# Substitutions in a minibinder against a bacterial phosphoesterase

Target, a bacterial phosphoesterase: MIRIGVISDTHLSHPTKELGDLADGPFKEVEMILHAGDMTELRVLDSFSGKKVIAVCGNMDSSLVRKEFPVNRVISAGGYKIGLTHGWGAPQGIEERIARQFEGVDCIVYGHTHHPSARKREGIFFFNPGAFGGGMGSSPRTVGLLTLGEEIEAEIIYL

Starting minibinder: QTERERLADRLMQMDFDELMKFVDENPNMSDEELEEVANVLYDQAMKVGEQGGSVSEFYDRVRERVDRSERMSPEFKRKMRRIADYNERFQRQ

Predicted structure:
């Protein structure tokens, strides 16, 4: 059983106490952390010192982040293939849109919409942890956990 | 890379005025092409909101540009207004 911390849309220029608290709290026992983009600065990832971090860049990321990280990645873990991407455009149809960027994956982790979501469609588990920084209006601030065992399970953690 | 993906890449490089001019100059775009316009408008509105601006006013500007067009058919104007209304609904929650 593998546990993965999932975070997206942090929209920060430097590490913060709250991010560091994740590494000592809900992300304490994870094997790795996936960041689905919009950091917006590389230094933000220093909050997770001591953890393996796998990231992609998003639309709002600095040029340094875009040079460091690709737009899409595929991770193999727990016998599963996990696509990682930020996403783009309107929430309507976004799962189908981002799915076109991957082949043969069991799960796609994405961000962008600032809306947490977890659901299975056409054999793929789509997981959006929501925005650490929150969304427009009254959208909640959230992060996520994936558990990879006999099946993929996901939890949205409200901050 | 498909023609749709190439269009998406082109549109993503445009600011608001460039995008609206492109749409005005191409009033016979397919529904699939208009989906790419809708996605770029959504992202532009999101950026406006992130910078403290009004998403509602952004879509009012879209509707005003659409309504003033002399090149767009009434049917095409309806499609563009639907895009603005739909996007704004999702972004206001």
């Amino acid at each position: 059983m593998i546990r993965i911390g999932v975070i997206s849309d942090t929209h920060l220029s430097h590490p913060t106490k709250e991010l560091g608290d994740l590494a000592d709290g809900p992300f304490k026992e994870v094997e790795m952390i996936l960041h689905a983009g919009d950091m917006t600065e590389l230094r933000v990832l220093d909050s997770f010192s001591g953890k393996k971090v796998i990231a992609v860049c998003g639309n709002m990321d600095s040029s340094l982040v875009r040079k460091e990280f690709p737009v899409n990645r595929v991770i193999s873990a727990g016998g599963y293939k996990i696509g990682l991407t930020h996403g783009w455009g309107a929430p309507q149809g976004i799962e189908e849109r981002i799915a076109r960027q991957f082949e043969g994956v069991d799960c796609i982790v994405y961000g962008h919409t600032h809306h947490p979501s977890a659901r299975k469609r056409e054999g793929i588990f789509f997981f959006n942890p929501g925005a650490f920084g929150g969304g427009m209006g009254s959208s909640p601030r959230t992060v996520g956990l994936l558990t990879l065992g006999e099946e993929i399970e996901a939890e949205i953690i409200y901050l | 890379q498909t023609e749709r993906e190439r269009l998406a890449d082109r549109l993503m490089q445009m600011d608001f005025d460039e995008l609206m001019k492109f749409v005005d100059e191409n009033p016979n775009m397919s529904d699939e092409e208009l989906e790419e316009v809708a996605n770029v408008l959504y992202d532009q509105a999101m950026k406006v909101g992130e910078q403290g601006g009004s998403v509602s006013e952004f879509y009012d500007r879209v509707r005003e540009r659409v309504d003033r067009s002399e090149r767009m058919s009434p049917e095409f104007k309806r499609k563009m207004r639907r895009i603005a209304d739909y996007n704004e609904r999702f972004q206001r929650q």

All structures were predicted, and every statement about binding was inferred from them without any measurement.

## Helix 3 and the target loop around Gly89

N39R made the binder far less likely to bind, by the model. In the starting design, binder Asn39 on helix 3 lay against target Gly89 and formed hydrogen bonds with target Arg97 and the backbone of Ala90. The arginine variant could not be placed reliably on the target. A long, positively charged side chain probably could not reproduce the short amide's bonds, and may have been repelled by Arg97. The starting sequence remained the working design.

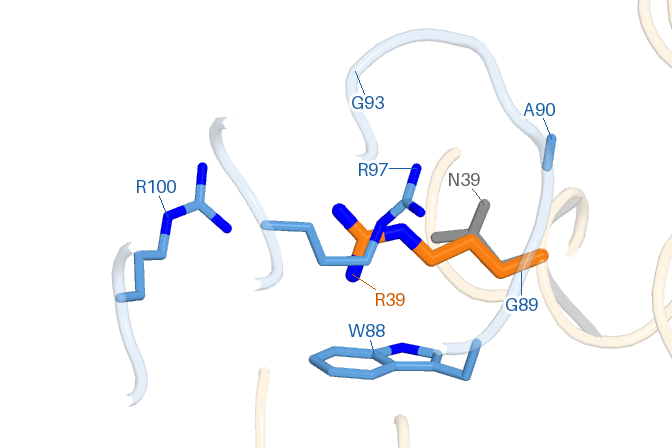
N39R laid onto the earlier pose, with the old side chain in gray, the new one in orange and target residues, including Gly89, Ala90 and Arg97, in blue. Throughout, dashed lines are the polar contacts of just the one model drawn; only those that persist from model to model count as bonds in the text.

Predicted affinity fell with N39E+M46E, and the pair was not kept. Besides replacing Asn39, this design removed binder Met46, which had rested against target His112 and His114 from farther along helix 3. The resulting complex was uncertain. Burying carboxylates in place of neutral side chains may have been costly, but the separate effects of the substitutions were not resolved.

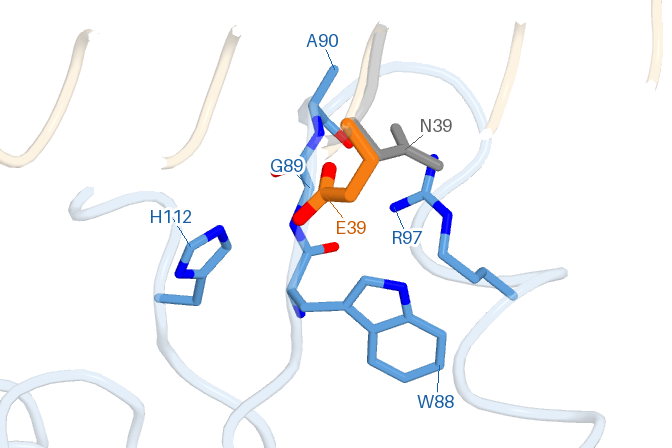
N39E superimposed on the earlier pose beside target Gly89, Ala90 and Arg97.

## Helices 5 and 3 along the target loops

Y86E was predicted to be helpful and entered the working design. Binder Tyr86, on helix 5, had made no consistent contact with the target, and Glu86 only grazed target Gln92. Elsewhere, binder Met12 lost its packing against target Trp88. These contacts did not explain the gain.

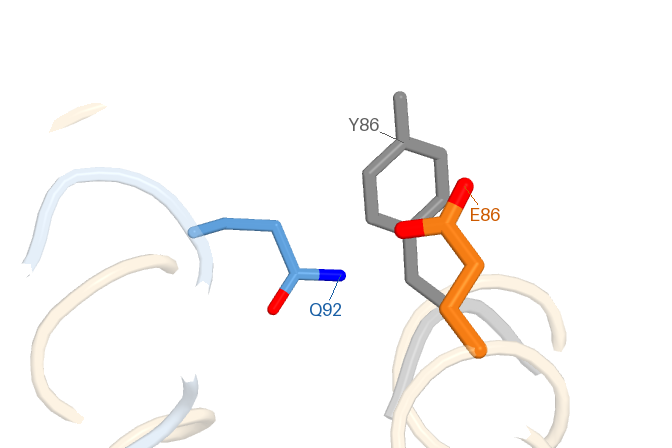
Y86E next to target Gln92.

With D43E+R92P, predicted affinity fell sharply, and the working design was unchanged. Binder Asp43, on helix 3, had hydrogen-bonded to target His112 and the backbone of Gly89, whereas binder Arg92, at the end of helix 5, had only skimmed target Gly137. No dependable binding arrangement emerged. The extra methylene of glutamate may have displaced the carboxylate from its partners, and proline may have disturbed the end of the helix; either could have contributed.

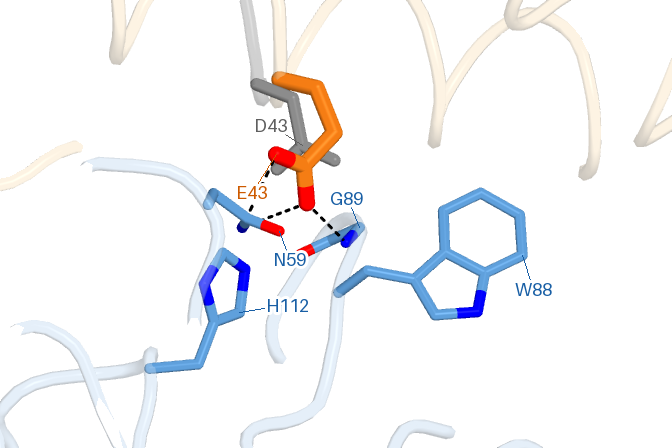
D43E among target Asn59, Trp88, Gly89 and His112.

The design carrying Y42T+E86L was much less likely to bind, by the model, and was set aside. Binder Tyr42, on helix 3, had lain across target Gly89, Ala90 and Pro91, a stretch whose small residues leave room for a flat ring. The variant's position on the target was unresolved. Because binder Glu86 had made only marginal contact, exchanging the ring for a short, branched threonine seemed the likelier cause, although this pair did not isolate it.

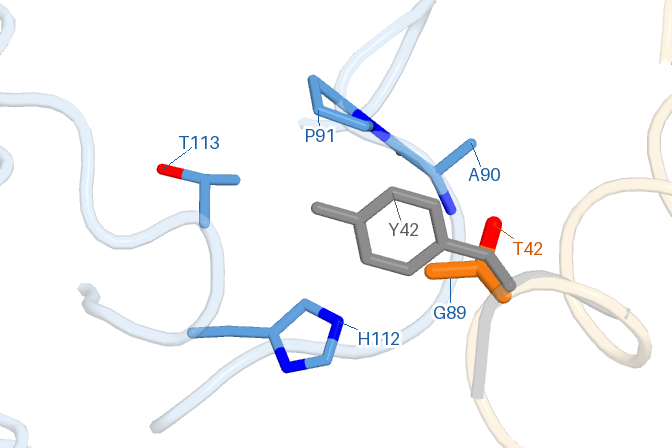
Y42T overlaid on the earlier pose, facing target Gly89, Ala90 and Pro91.

E50D+R92H left predicted affinity about the same and was not carried forward. On binder helix 3, Asp50 brushed target His11 and Met60 much as Glu50 had in the working design. Binder His92 gave up the arginine's faint contact with target Gly137, while binder Met12 settled against target Trp88 again. Neither the length of the acid at position 50 nor the arginine at position 92 appeared important.

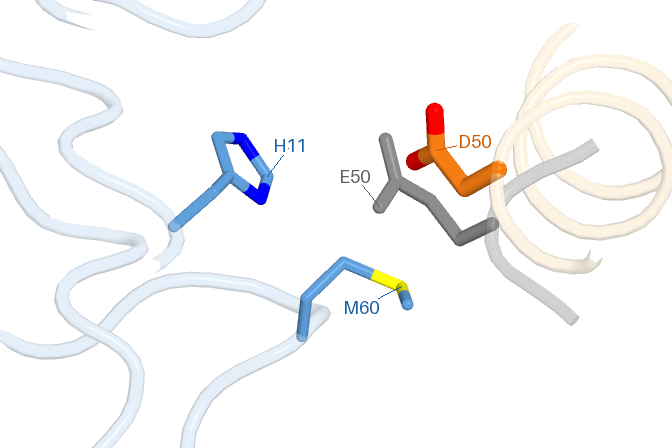
E50D near target His11 and Met60.

A38V+D43L was predicted to be very harmful, so neither substitution was retained. Binder Ala38, on helix 3, had only just reached target Ala90, and the variant lacked a reliable placement. Leucine resembles aspartate in its branching, but its side chain cannot form the hydrogen bonds that binder Asp43 had made with target Gly89 and His112. Their loss was a plausible cause, though crowding by the larger valine could not be excluded.

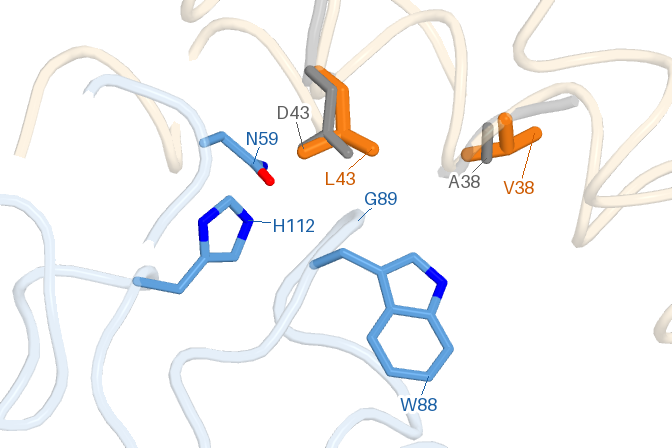
A38V+D43L laid onto the earlier pose, with target Trp88, Gly89 and His112.

R92I was predicted to be harmless, with no gain to bring it into the working design. Binder Ile92 made glancing contact with target Met136 as well as Gly137, which the arginine had also skimmed. Tolerance of a change from a charged to a hydrophobic side chain suggested that this position lay at the fringe of the interface.

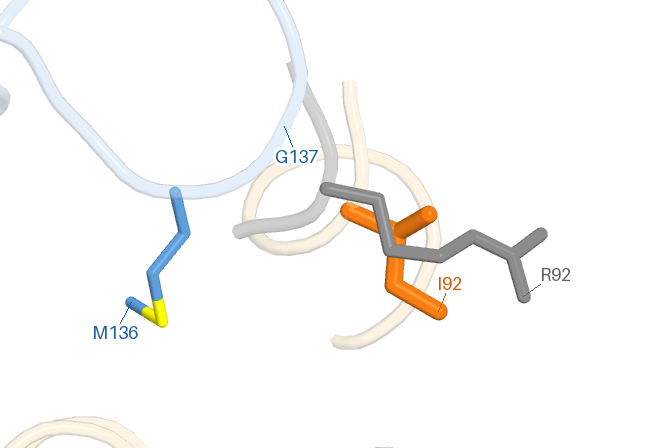
R92I beside target Met136 and Gly137.

## The helix 3 face opposite target Gly89 to Pro91

Predicted affinity dropped steeply with Y42S, which was discarded. Where binder Tyr42 had covered target Gly89, Ala90 and Pro91, the serine variant gave no trustworthy complex. Serine retains a hydroxyl but has little reach or packing surface, so a hydroxyl alone apparently could not stand in for tyrosine.

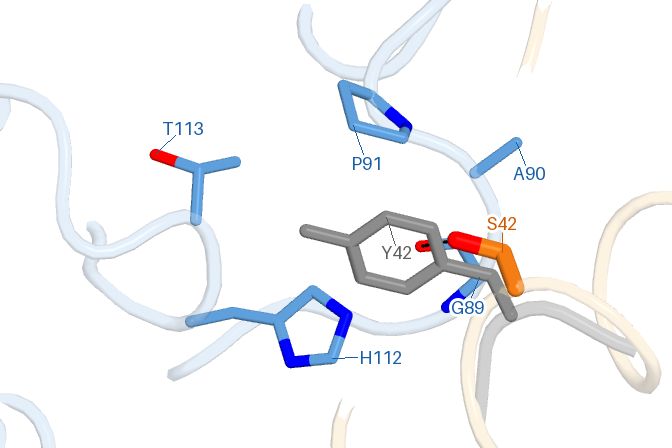
Y42S opposite target Gly89, Ala90 and Pro91.

Y42L also made binding far less likely, by the model, and was not adopted. Leucine offered more nonpolar bulk than serine, yet the binder again had no well-defined position. Its branched side chain was probably a poor replacement for the broad, flat surface that tyrosine had presented to the target loop.

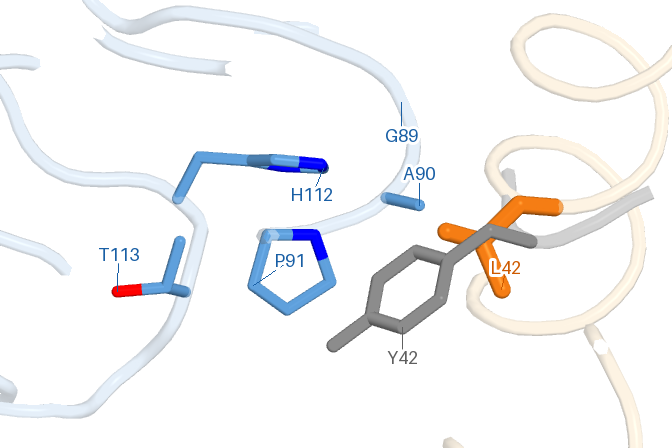
Y42L with target Gly89 to Pro91, His112 and Thr113.

Y42M was predicted to be strongly harmful, and the working design kept Tyr42. Methionine is long and flexible enough to adapt to many nonpolar surfaces, but no credible arrangement replaced the tyrosine's packing on target Gly89 to Pro91. Together, the substitutions here suggested that hydrophobicity was insufficient and that the shape of tyrosine mattered. Other aromatic residues were not tested.

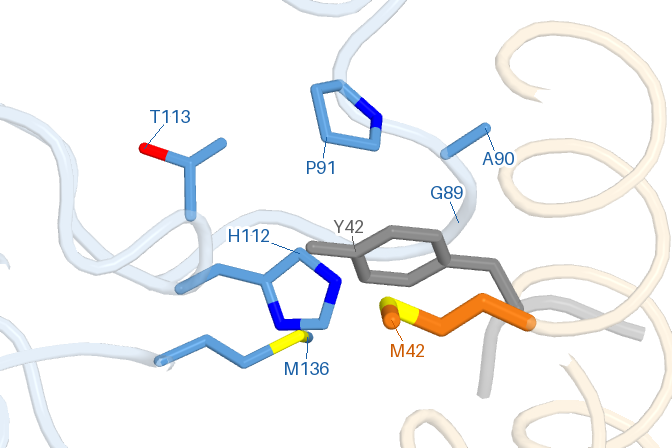
Y42M near target Gly89, Ala90, Pro91 and Met136.

N39E+D43H caused a large fall in predicted affinity and was rejected. Binder Asn39 and Asp43 had both hydrogen-bonded to the target loop's backbone, as well as to target Arg97 and His112, respectively. With both replaced, the binding mode was uncertain. Glutamate might have been expected to pair with Arg97, but it lacks asparagine's donor group, while histidine is bulkier than aspartate and lacks its negative charge. Either mismatch could have upset the polar network.

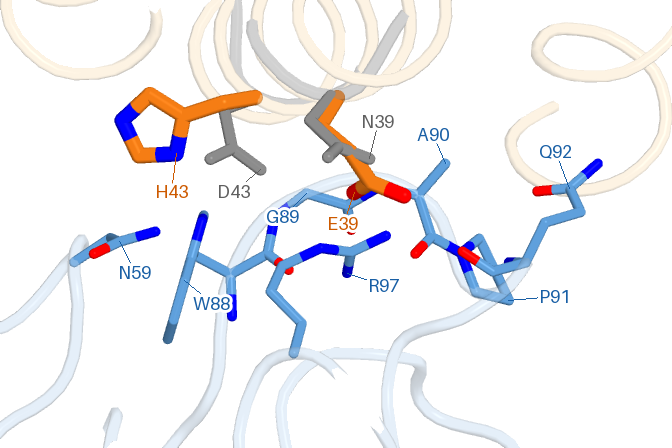
N39E+D43H superimposed on the earlier pose, with target Trp88 to Gln92 and Arg97.

## Around target Met60 and Gln92

Predicted affinity rose with E50H+F76Q, which became part of the working design alongside Y86E. Binder His50 packed against target Met60, where glutamate had only brushed Met60 and His11, and binder Asn39 gained packing against target Arg97. Position 76, on binder helix 5, had no persistent target contact as either phenylalanine or glutamine. A largely neutral ring may have suited the methionine better than a carboxylate did, but an indirect effect of F76Q on the binder's fold was also possible.

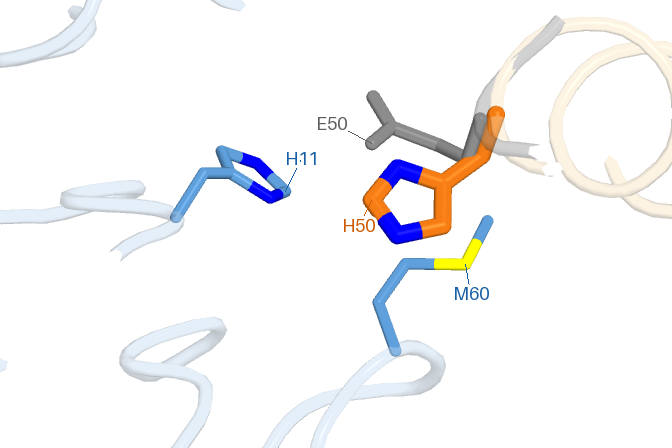
E50H alongside target His11 and Met60.

E32D+E86L was about as likely to bind as the working design, by the model, and was not kept. Binder position 32, on helix 3, made no lasting target contact with either acid. Binder Leu86 grazed target Gln92 just as glutamate had. This tolerance of leucine supported the inference that Y42T had caused the earlier loss with Y42T+E86L.

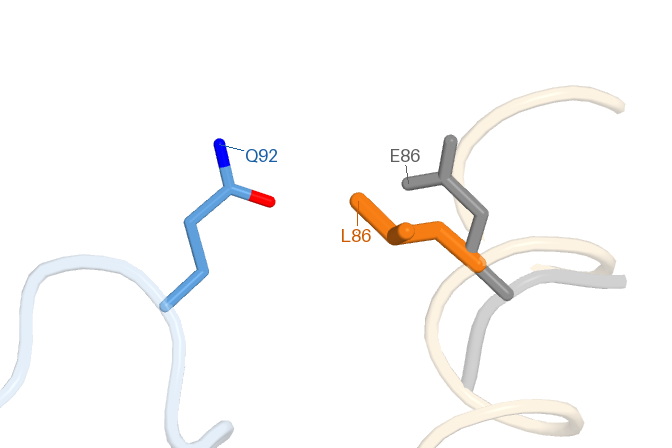
E86L beside target Gln92.

## Polar contacts at target Arg97 and His112

N39Y+F90Y lowered predicted affinity, leaving the working design as it was. Binder Tyr39 kept the packing against target Gly89 and Arg97 and a hydrogen bond to Arg97, and it also reached Trp88, but the bond to the Ala90 backbone disappeared. On helix 5, binder Phe90 had rested on target Pro91 and Gln92; Tyr90 stayed against Gln92 and hydrogen-bonded to it but no longer packed against Pro91. The new contacts apparently did not make up for those lost, although the cost could not be assigned to one substitution.

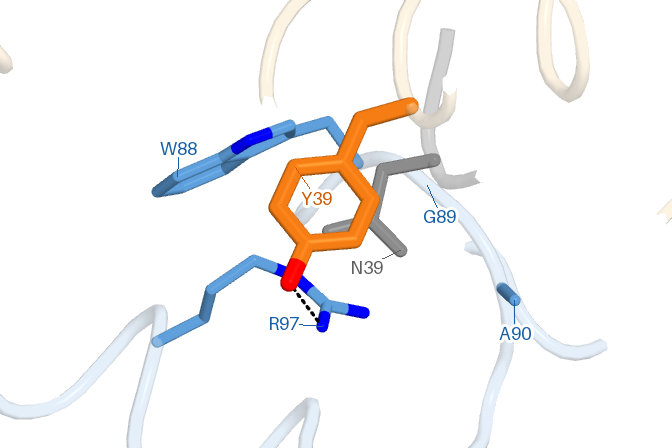
N39Y among target Trp88, Gly89, Ala90 and Arg97.

D43N was predicted to be harmful and was not retained. Binder Asn43 preserved the hydrogen bond to the target Gly89 backbone and leaned against Trp88, but lost aspartate's bond to target His112. Since the two side chains are nearly the same size, the result pointed to a preference for the carboxylate itself, which is charged and can accept hydrogen bonds through both oxygens.

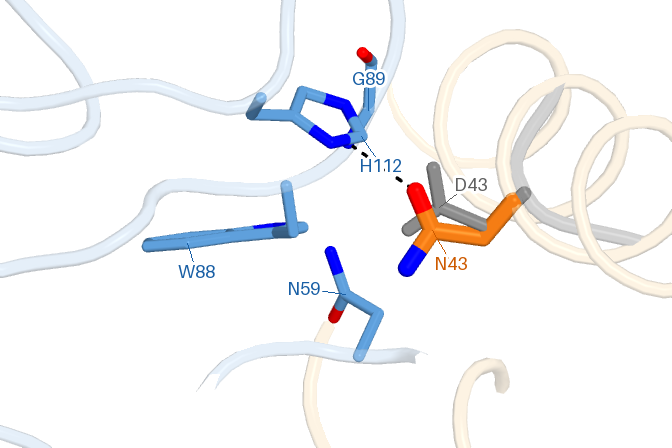
D43N with target Trp88, Gly89 and His112.

## The interface edges near target Met136 and Gln92

H50L+Q91L made the design more likely to bind, by the model, and both substitutions joined the working design. Binder Leu50 traded histidine's packing against target Met60 for light contacts with target His11, Met60, His114 and Met136. On helix 5, binder Leu91 packed against Met136, which glutamine had scarcely reached. Matching leucine to a nonpolar methionine offered a reasonable explanation, but neither substitution was examined alone.

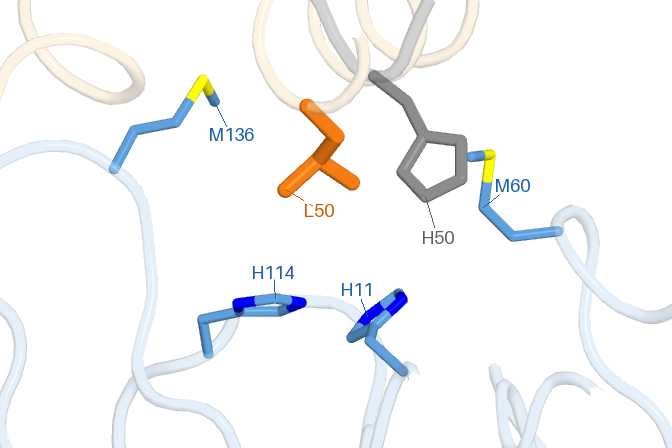
H50L near target His11, Met60, His114 and Met136.

E86K had no appreciable effect on predicted affinity, and Glu86 stayed. Binder Lys86 made the same slight contact with target Gln92 despite the reversed charge. With glutamate, leucine and lysine behaving alike, the earlier benefit of Y86E probably came from removing tyrosine rather than from adding a negative charge.

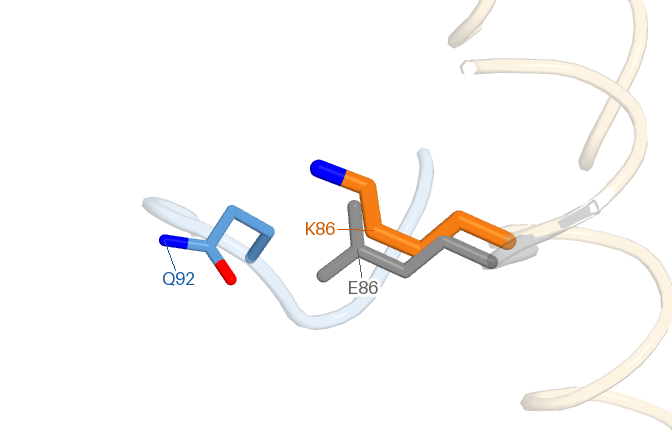
E86K adjacent to target Gln92.

## The interface as a whole

The best design differed from the start by E50L+F76Q+Y86E+Q91L. It was far more likely to bind than the starting design, by the model, and its interface was predicted with confidence.

Final sequence: QTERERLADRLMQMDFDELMKFVDENPNMSDEELEEVANVLYDQAMKVGLQGGSVSEFYDRVRERVDRSERMSPEQKRKMRRIADENERFLRQ

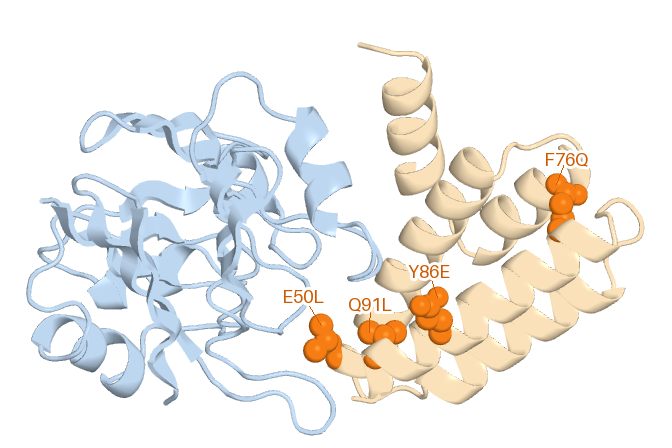
The final complex, with the target in pale blue, the binder in pale orange and the side chains that differ from the start as orange spheres.

The predictions favored a binder whose helix 3 closely matched the target loop from Gly89 to Pro91. This meant a short amide, Asn39, bonding to the backbone of target Ala90; an aromatic ring, Tyr42, lying across the loop; and a short carboxylate, Asp43, bridging target His112 and the Gly89 backbone. Every design that altered one of these binder residues lost predicted affinity.

Around this core, binder Met12 packed against target Trp88, binder Met46 against target His112 and His114, binder Lys47 against target Met60, and binder Phe90 against target Pro91 and Gln92, although their individual contributions were not isolated. Binder Arg4 remained near target Arg100, a possible repulsion that went untested. At the edges, the predictions favored leucines at binder positions 50 and 91, taken together, facing the target's methionines. Binder position 86 accepted acidic, basic or aliphatic side chains, and position 92 tolerated histidine and isoleucine.

The predictions argued most clearly against arginine at binder position 39, small or aliphatic replacements for Tyr42, and neutralizing Asp43. Glutamate or tyrosine at position 39, and glutamate, leucine or histidine at position 43, were also disfavored, though only in paired substitutions.